Nanobody designs against Hypersensitive response-inducing protein

The target is Hypersensitive response-inducing protein from leotiomyceta.

Target sequence: MKFSAVALFAAAASATAIFKVSDFTAACIAHSAQCSYEFNLASTSTGETTGVSCSAQVTSDGSLPAVTDGTCKESSRTWTVTKNDDGSLVLTASQQATPSSSSTGSHTIAASELEFQQTGASTQQVYTGAAAFVLTS

Starting nanobody, numbered sequentially along the chain: QVQLAETGGGLVQPGGARTLSCAASESLFGFAFVGWYRQAPGKPRELVAEIFPGGIINYGDSLKGRFTISRDNAANTVNLQMNNLAPEDTALYYCNALDARPPDSRYYWGQGTQVTVSS

Predicted complex (target, then binder):
């Protein structure tokens, strides 16, 4: 009986960096039906440090909403936020790489990085995690 | 205020090797996007390599496996190993860090270290 210890090299789950997000904020606004996402989005393929400004303000119930049609100022880059059942959010961004293909990256915001805060009688969800992160494929 | 200091520059012969180090005045590199950039006279600054929290690495297109970026947490440094150097690698090399710790992200730049490749 032979047991070869085949070392399965799990390829280090080497995600590919597609975008850098910086100055990331996400919060529902106290005493308002509005929540906002704001961030800077920079491509890793160009080494740019000055990216494009991306934002959305969306009506919600005090919790951070999904975003299906996110846009960026003076840019064709698009983004979405998907809500998972476990309370986490997935930020996804895309940019057209060729006429027939796009570069897409994503990052999961853990539920532990989202806190409900109380301001007087208002309760609103706020992102409290890192202000910058990488969107990977 | 975080300060970055580059070391390891100097004169090197073609085909030679160099290791550049970027040291931070505070322990930040576990939380930061750290990059090496270079600028040759009369040319725009270009990305050489960057390393992200969690160890994801991105290299500039012109390097083609000759350069390696690494983080040394014990030394609180981010290093750039440069091999098979050529005259076109002559430039001022800068370290950059984007501190991702909340509430805001902050960029820090070093003053640069000169690498000169000459026959």
């Amino acid at each position: 009986m032979k047991f070869s210890a085949v070392a399965l090299f799990a390829a280090a789950a080497s995600a590919t960096a597609i975008f850098k997000v910086s100055d990331f904020t996400a919060a529902c606004i106290a005493h308002s039906a509005q929540c906002s996402y704001e961030f800077n989005l920079a491509s890793t393929s160009t080494g740019e440090t000055t990216g494009v400004s991306c934002s959305a303000q969306v009506t919600s119930d005090g919790s951070l909403p999904a975003v299906t049609d996110g846009t960026c100022k003076e840019s064709s880059r698009t983004w979405t936020v998907t809500k998972n059942d476990d309370g986490s959010l997935v930020l996804t961004a895309s940019q057209q790489a060729t006429p027939s293909s796009s570069s897409t990256g994503s990052h999961t915001i853990a539920a532990s990085e989202l806190e409900f805060q109380q301001t007087g009688a208002s309760t609103q969800q706020v992102y409290t995690g890192a202000a910058a992160f990488v969107l990977t494929s | 205020q975080v300060q970055l200091a580059e070391t390891g520059g100097g004169l090197v012969q073609p085909g030679g090797a160099r290791t550049l180090s970027c040291a931070a005045s505070e322990s930040l590199f576990g939380f930061a996007f750290v990059g090496w950039y270079r600028q040759a006279p009369g040319k725009p600054r270009e990305l050489v390599a960057e390393i992200f929290p969690g160890g994801i690495i991105n290299y500039g297109d012109s390097l083609k496996g000759r350069f390696t970026i690494s983080r040394d947490n014990a030394a609180n440094t981010v290093n750039l190993q440069m091999n098979n150097l050529a005259p076109e690698d002559t430039a001022l090399y800068y370290c950059n860090a984007l501190d991702a710790r909340p509430p805001d992200s902050r960029y820090y730049w070093g003053q640069g270290t000169q690498v000169t490749v000459s026959s």

All structures and binding effects described here are computed predictions, not measurements.

The first design combines F33S in CDR1 with A100N in CDR3 and ranks far worse than the start. Binder F33 originally lies against target K20, A132 and F133, while binder A100 touches target A132 and forms a backbone hydrogen bond with A131. The variant has no reliable pose. Making both sites polar may spoil their packing, but the two effects cannot be separated.

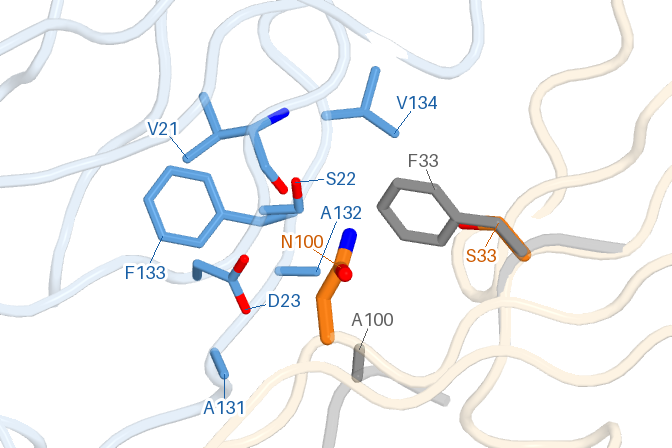
F33S and A100N laid onto the earlier pose near target A131, A132 and F133, with old side chains gray, new ones orange and target residues blue. Dashes in these pictures mark polar contacts in a single prediction; a bond that most other predictions lack is treated as absent in the text.

Making A100Y and S105Q in CDR3 of the starting design is predicted to weaken binding greatly. Binder S105 hydrogen bonds to target D23, including its backbone. Both replacements enlarge small residues close to the target, so crowding is plausible, though the model cannot place the variant with confidence.

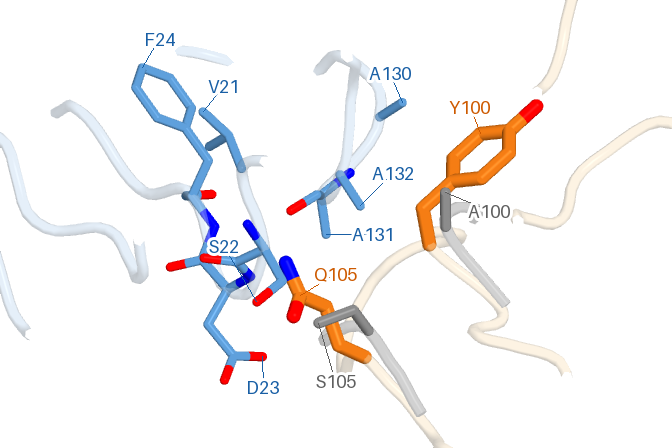
A100Y and S105Q overlaid on the earlier pose, beside target D23, A131 and A132.

With F33V and the CDR3 replacement R101G, the modelled interaction gets much weaker. Valine is hydrophobic but lacks the ring's reach toward target K20 and F133. Binder R101 only grazes target A131, yet glycine could loosen the loop. No dependable pose is available to test either idea.

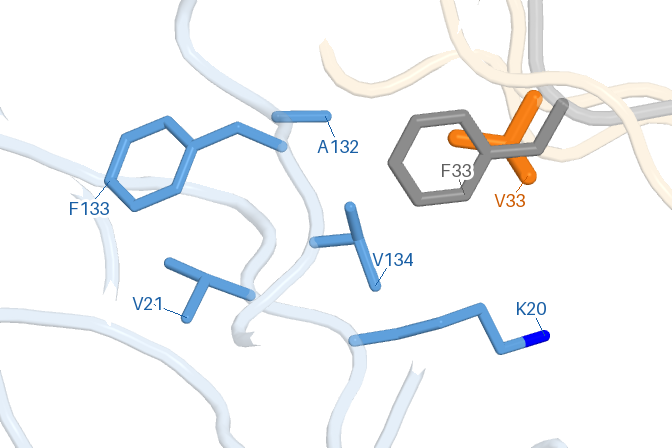
F33V beside target K20, A132 and F133.

Pairing F52W in CDR2 with S105K is predicted to impair binding severely. Binder F52 rests on target A17, K20 and V134, where tryptophan may be too large. Lysine could in principle pair with target D23, but it gives up serine's short hydroxyl, and the new contacts are uncertain.

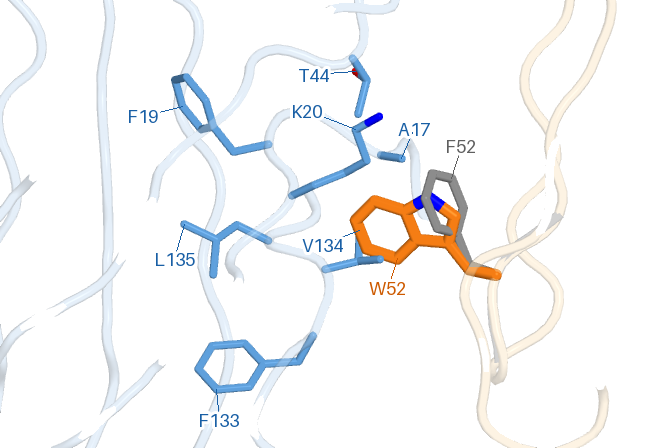
F52W laid onto the earlier pose, with target A17, K20 and V134.

The design with F33A and S105V ranks far worse. It removes both the ring lying against target F133 and the hydroxyl available to target D23. Either loss could matter, and the binding arrangement is unresolved.

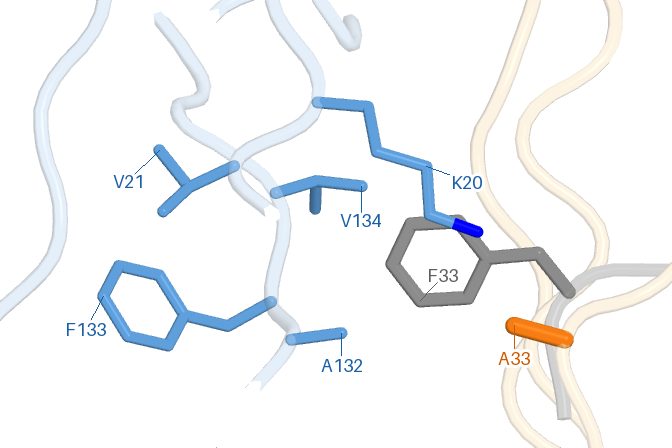
F33A near target K20, A132 and F133.

Together, N58S in CDR2 and Y107L in CDR3 are predicted to weaken binding sharply. Binder N58 hydrogen bonds to the backbone of target T44, and binder Y107 both leans on target T49 and bonds to its backbone. Serine may be too short, and leucine has no hydroxyl, although no trustworthy pose confirms this.

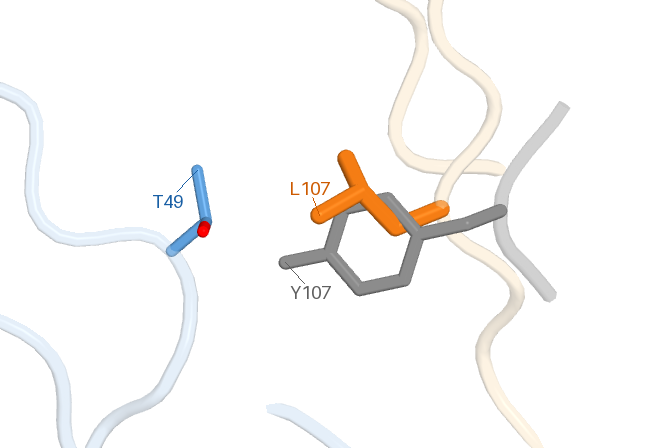
Y107L next to target T49.

R101Y alone is predicted to strengthen binding, and this becomes the working design. Where arginine only brushed target A131, tyrosine settles against target A130, suggesting that a flat ring suits this alanine-rich loop. Binder E50 also adds packing against its salt-bridge partner, target K20, while binder P102 loses contact with target G129.

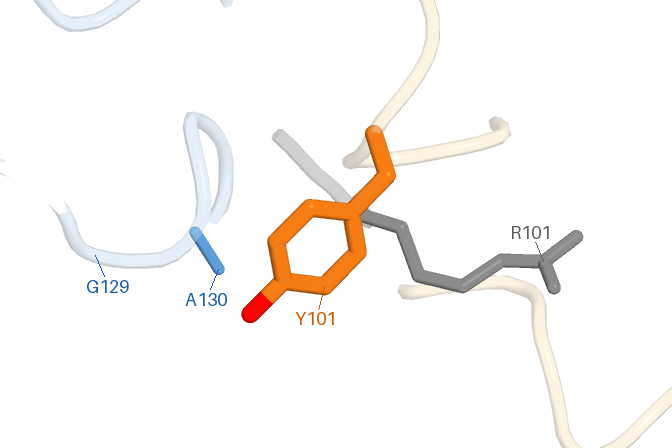
R101Y with target G129 and A130.

Adding F33S to the working design makes the modelled interaction much weaker. The ring here covers target K20, A132, F133 and V134, and the serine variant cannot be placed reliably. This single replacement suggests that, with the rest of the binder as it stands, nothing makes up for the lost nonpolar surface.

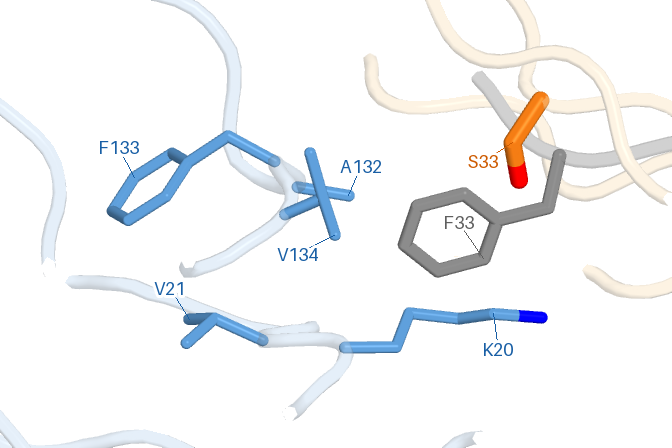
F33S beside target K20, A132, F133 and V134.

Combining F33S with Y107R ranks far worse than the working design. Besides the CDR1 ring, it removes the ring resting on target T49, and no convincing pose emerges. Since F33S alone already ranks far worse, this says little about arginine at binder position 107.

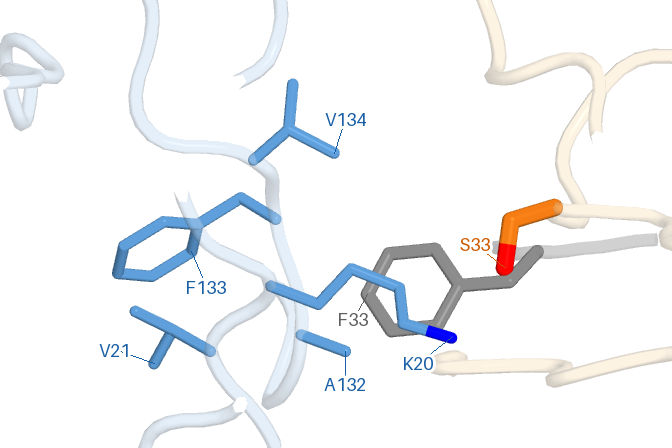
F33S with target K20, V21 and F133.

F33S with P103R in CDR3 is predicted to improve binding, and both replacements join R101Y in the working design. Binder S33 scarcely reaches target K20, and binder position 103 has no stable target contact as either proline or arginine. Elsewhere, binder framework residue Y37 gains a hydrogen bond to the backbone of target G47, binder L98 gains packing against target K20 and A132, and binder S105 loses its hydrogen bonds to target D23.

The comparison with F33S alone shows that P103R makes the difference in this background. Removing proline may let CDR3 rearrange so that L98 covers part of the surface F33 vacates, but direct contacts at position 103 do not explain the result.

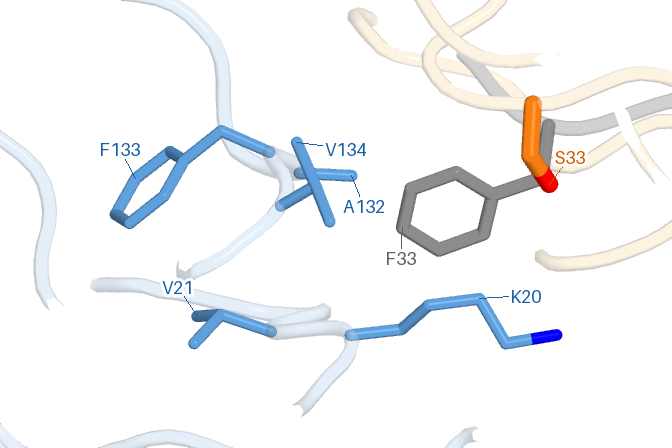
F33S near target K20, A132 and V134.

The CDR3 replacement R106L is predicted to impair binding greatly. In the working design, binder R106 lies along target S22, D23 and N40 and forms a salt bridge with D23. Leucine keeps only the S22 contact, and binder P102 loses its packing against target A131. Arginine's charge and length probably both suit this polar patch.

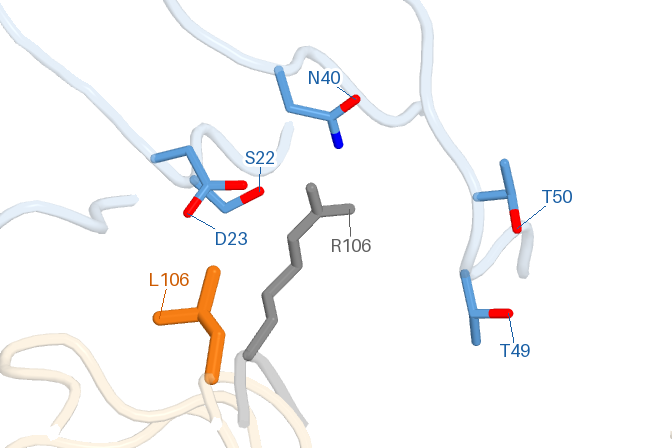
R106L beside target S22, D23 and N40.

With F52W and Y107Q, the design ranks far worse. The replacements enlarge the ring facing target A17, K20 and V134 and remove the one against target T49. The pose is uncertain. Both designs containing F52W fare badly, but neither isolates it.

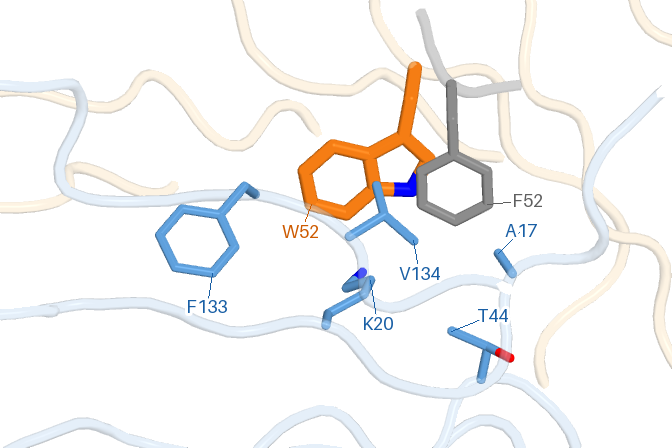
F52W among target A17, K20 and V134.

The modelled interaction gets stronger with A32L in CDR1 and D99T in CDR3, and both are carried forward. Binder A32 touched only target A132, whereas leucine also reaches F133. Binder position 99 just skims target A132 before and after. The backbone hydrogen bond with target A131 passes from binder A100 to Y101. Binder Y37 and A100 gain packing against target G47 and A132 respectively, while binder Y101 and P102 lose theirs against target A130 and A131. Leucine's extra nonpolar contact is a plausible contributor, but removing the aspartate's charge may also help.

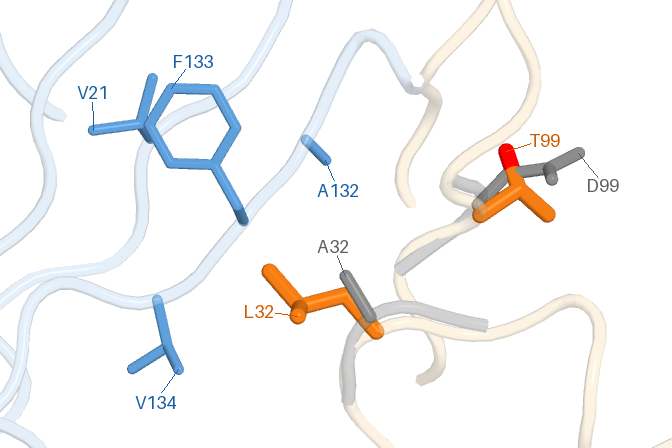
A32L and D99T with target A132 and F133.

I56L in CDR2 with T99I is predicted to weaken binding substantially. Binder I56 contacts target A15 and A17, but leucine retains only A15, and binder I99 makes no lasting contact. Binder L98 and P102 lose packing against target A132 and G129 respectively. Although binder E50 gains packing against target K20, binder D104 now sits near the similarly charged target D23. Lost packing and repulsion could both contribute, and neither replacement can be singled out.

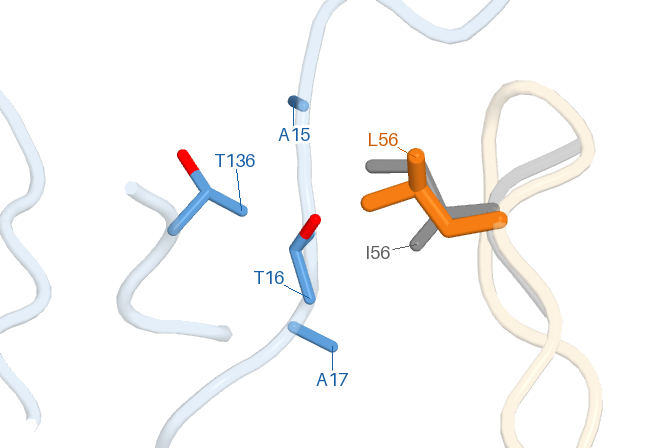
I56L next to target A15 and A17.

N96H, at the base of CDR3, ranks far worse than the working design. Asparagine makes marginal contact with target T49, and histidine only grazes T49 and K20. Binder Y107, however, loses its packing against target T49, so the bulkier side chain may act by disturbing a neighbour.

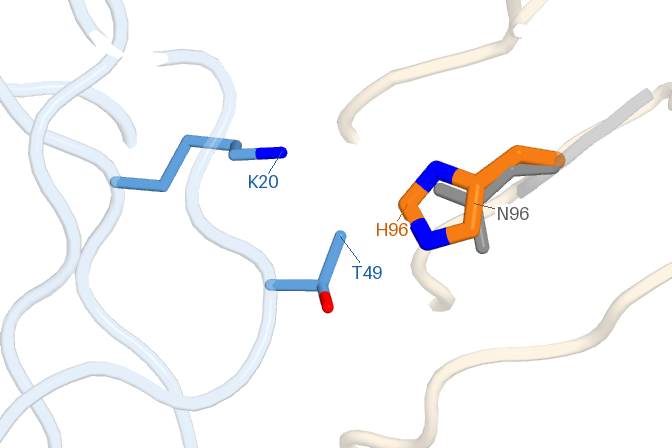
N96H with target K20 and T49.

F52Y is predicted to impair binding. Tyrosine meets the same target residues as phenylalanine, A17, K20 and V134, so the contacts do not explain the decline. The added hydroxyl may be costly to bury against a largely nonpolar surface.

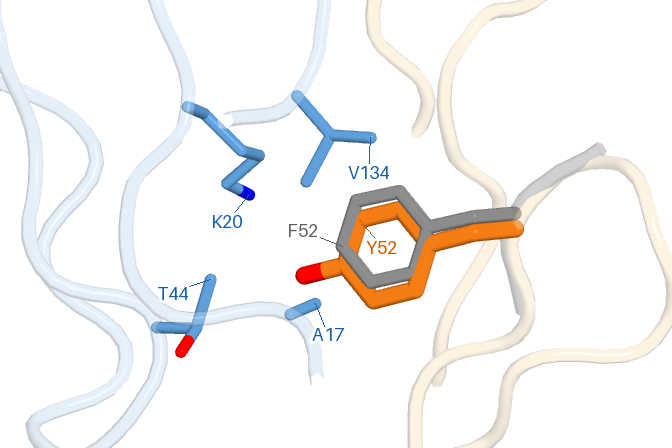
F52Y beside target A17, K20 and V134.

The best design overall carries A32L, F33S, D99T, R101Y and P103R. It ranks far better than the start, and its interface is predicted with confidence.

Final sequence: QVQLAETGGGLVQPGGARTLSCAASESLFGFLSVGWYRQAPGKPRELVAEIFPGGIINYGDSLKGRFTISRDNAANTVNLQMNNLAPEDTALYYCNALTAYPRDSRYYWGQGTQVTVSS

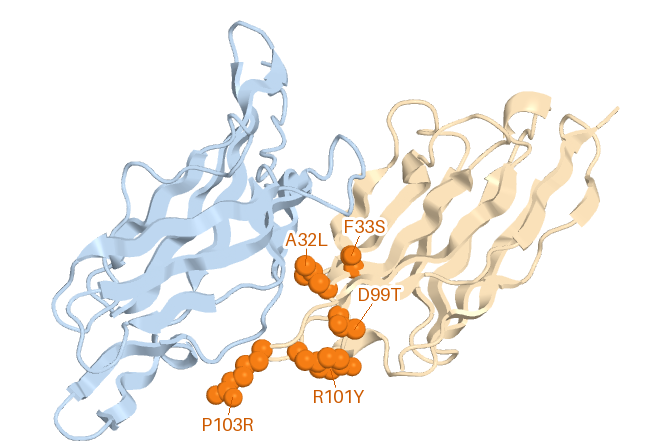
The final complex, with the target pale blue, the binder pale orange and side chains that differ from the start as orange spheres.

The predictions favor a binder that covers the target's small nonpolar residues and satisfies nearby polar groups. Leucine at binder position 32 covers target A132 and F133, supported by binder L98 and a small A100 against target A132. Tyrosine is favored over arginine at binder position 101, whose backbone ends up bonded to target A131. In CDR2, F52 and I56 suit the patch formed by target A15, A17, K20 and V134, while binder L47, P102 and Y107 cover target G47, G129 and T49 respectively. The polar anchors are an acidic binder E50 opposite target K20, and hydrogen bonds from binder Y37, N58 and S105 to the target backbone at G47, T44 and D23. Arginine is favored over leucine at binder position 106, although its salt bridge is not among the final design's main contacts.

The predictions disfavor F52Y, N96H and R106L individually, and F33S unless P103R accompanies it. They also argue against F52W, I56L, N58S, T99I and the replacements tried at binder positions 100, 105 and 107, less firmly because these appear only in pairs.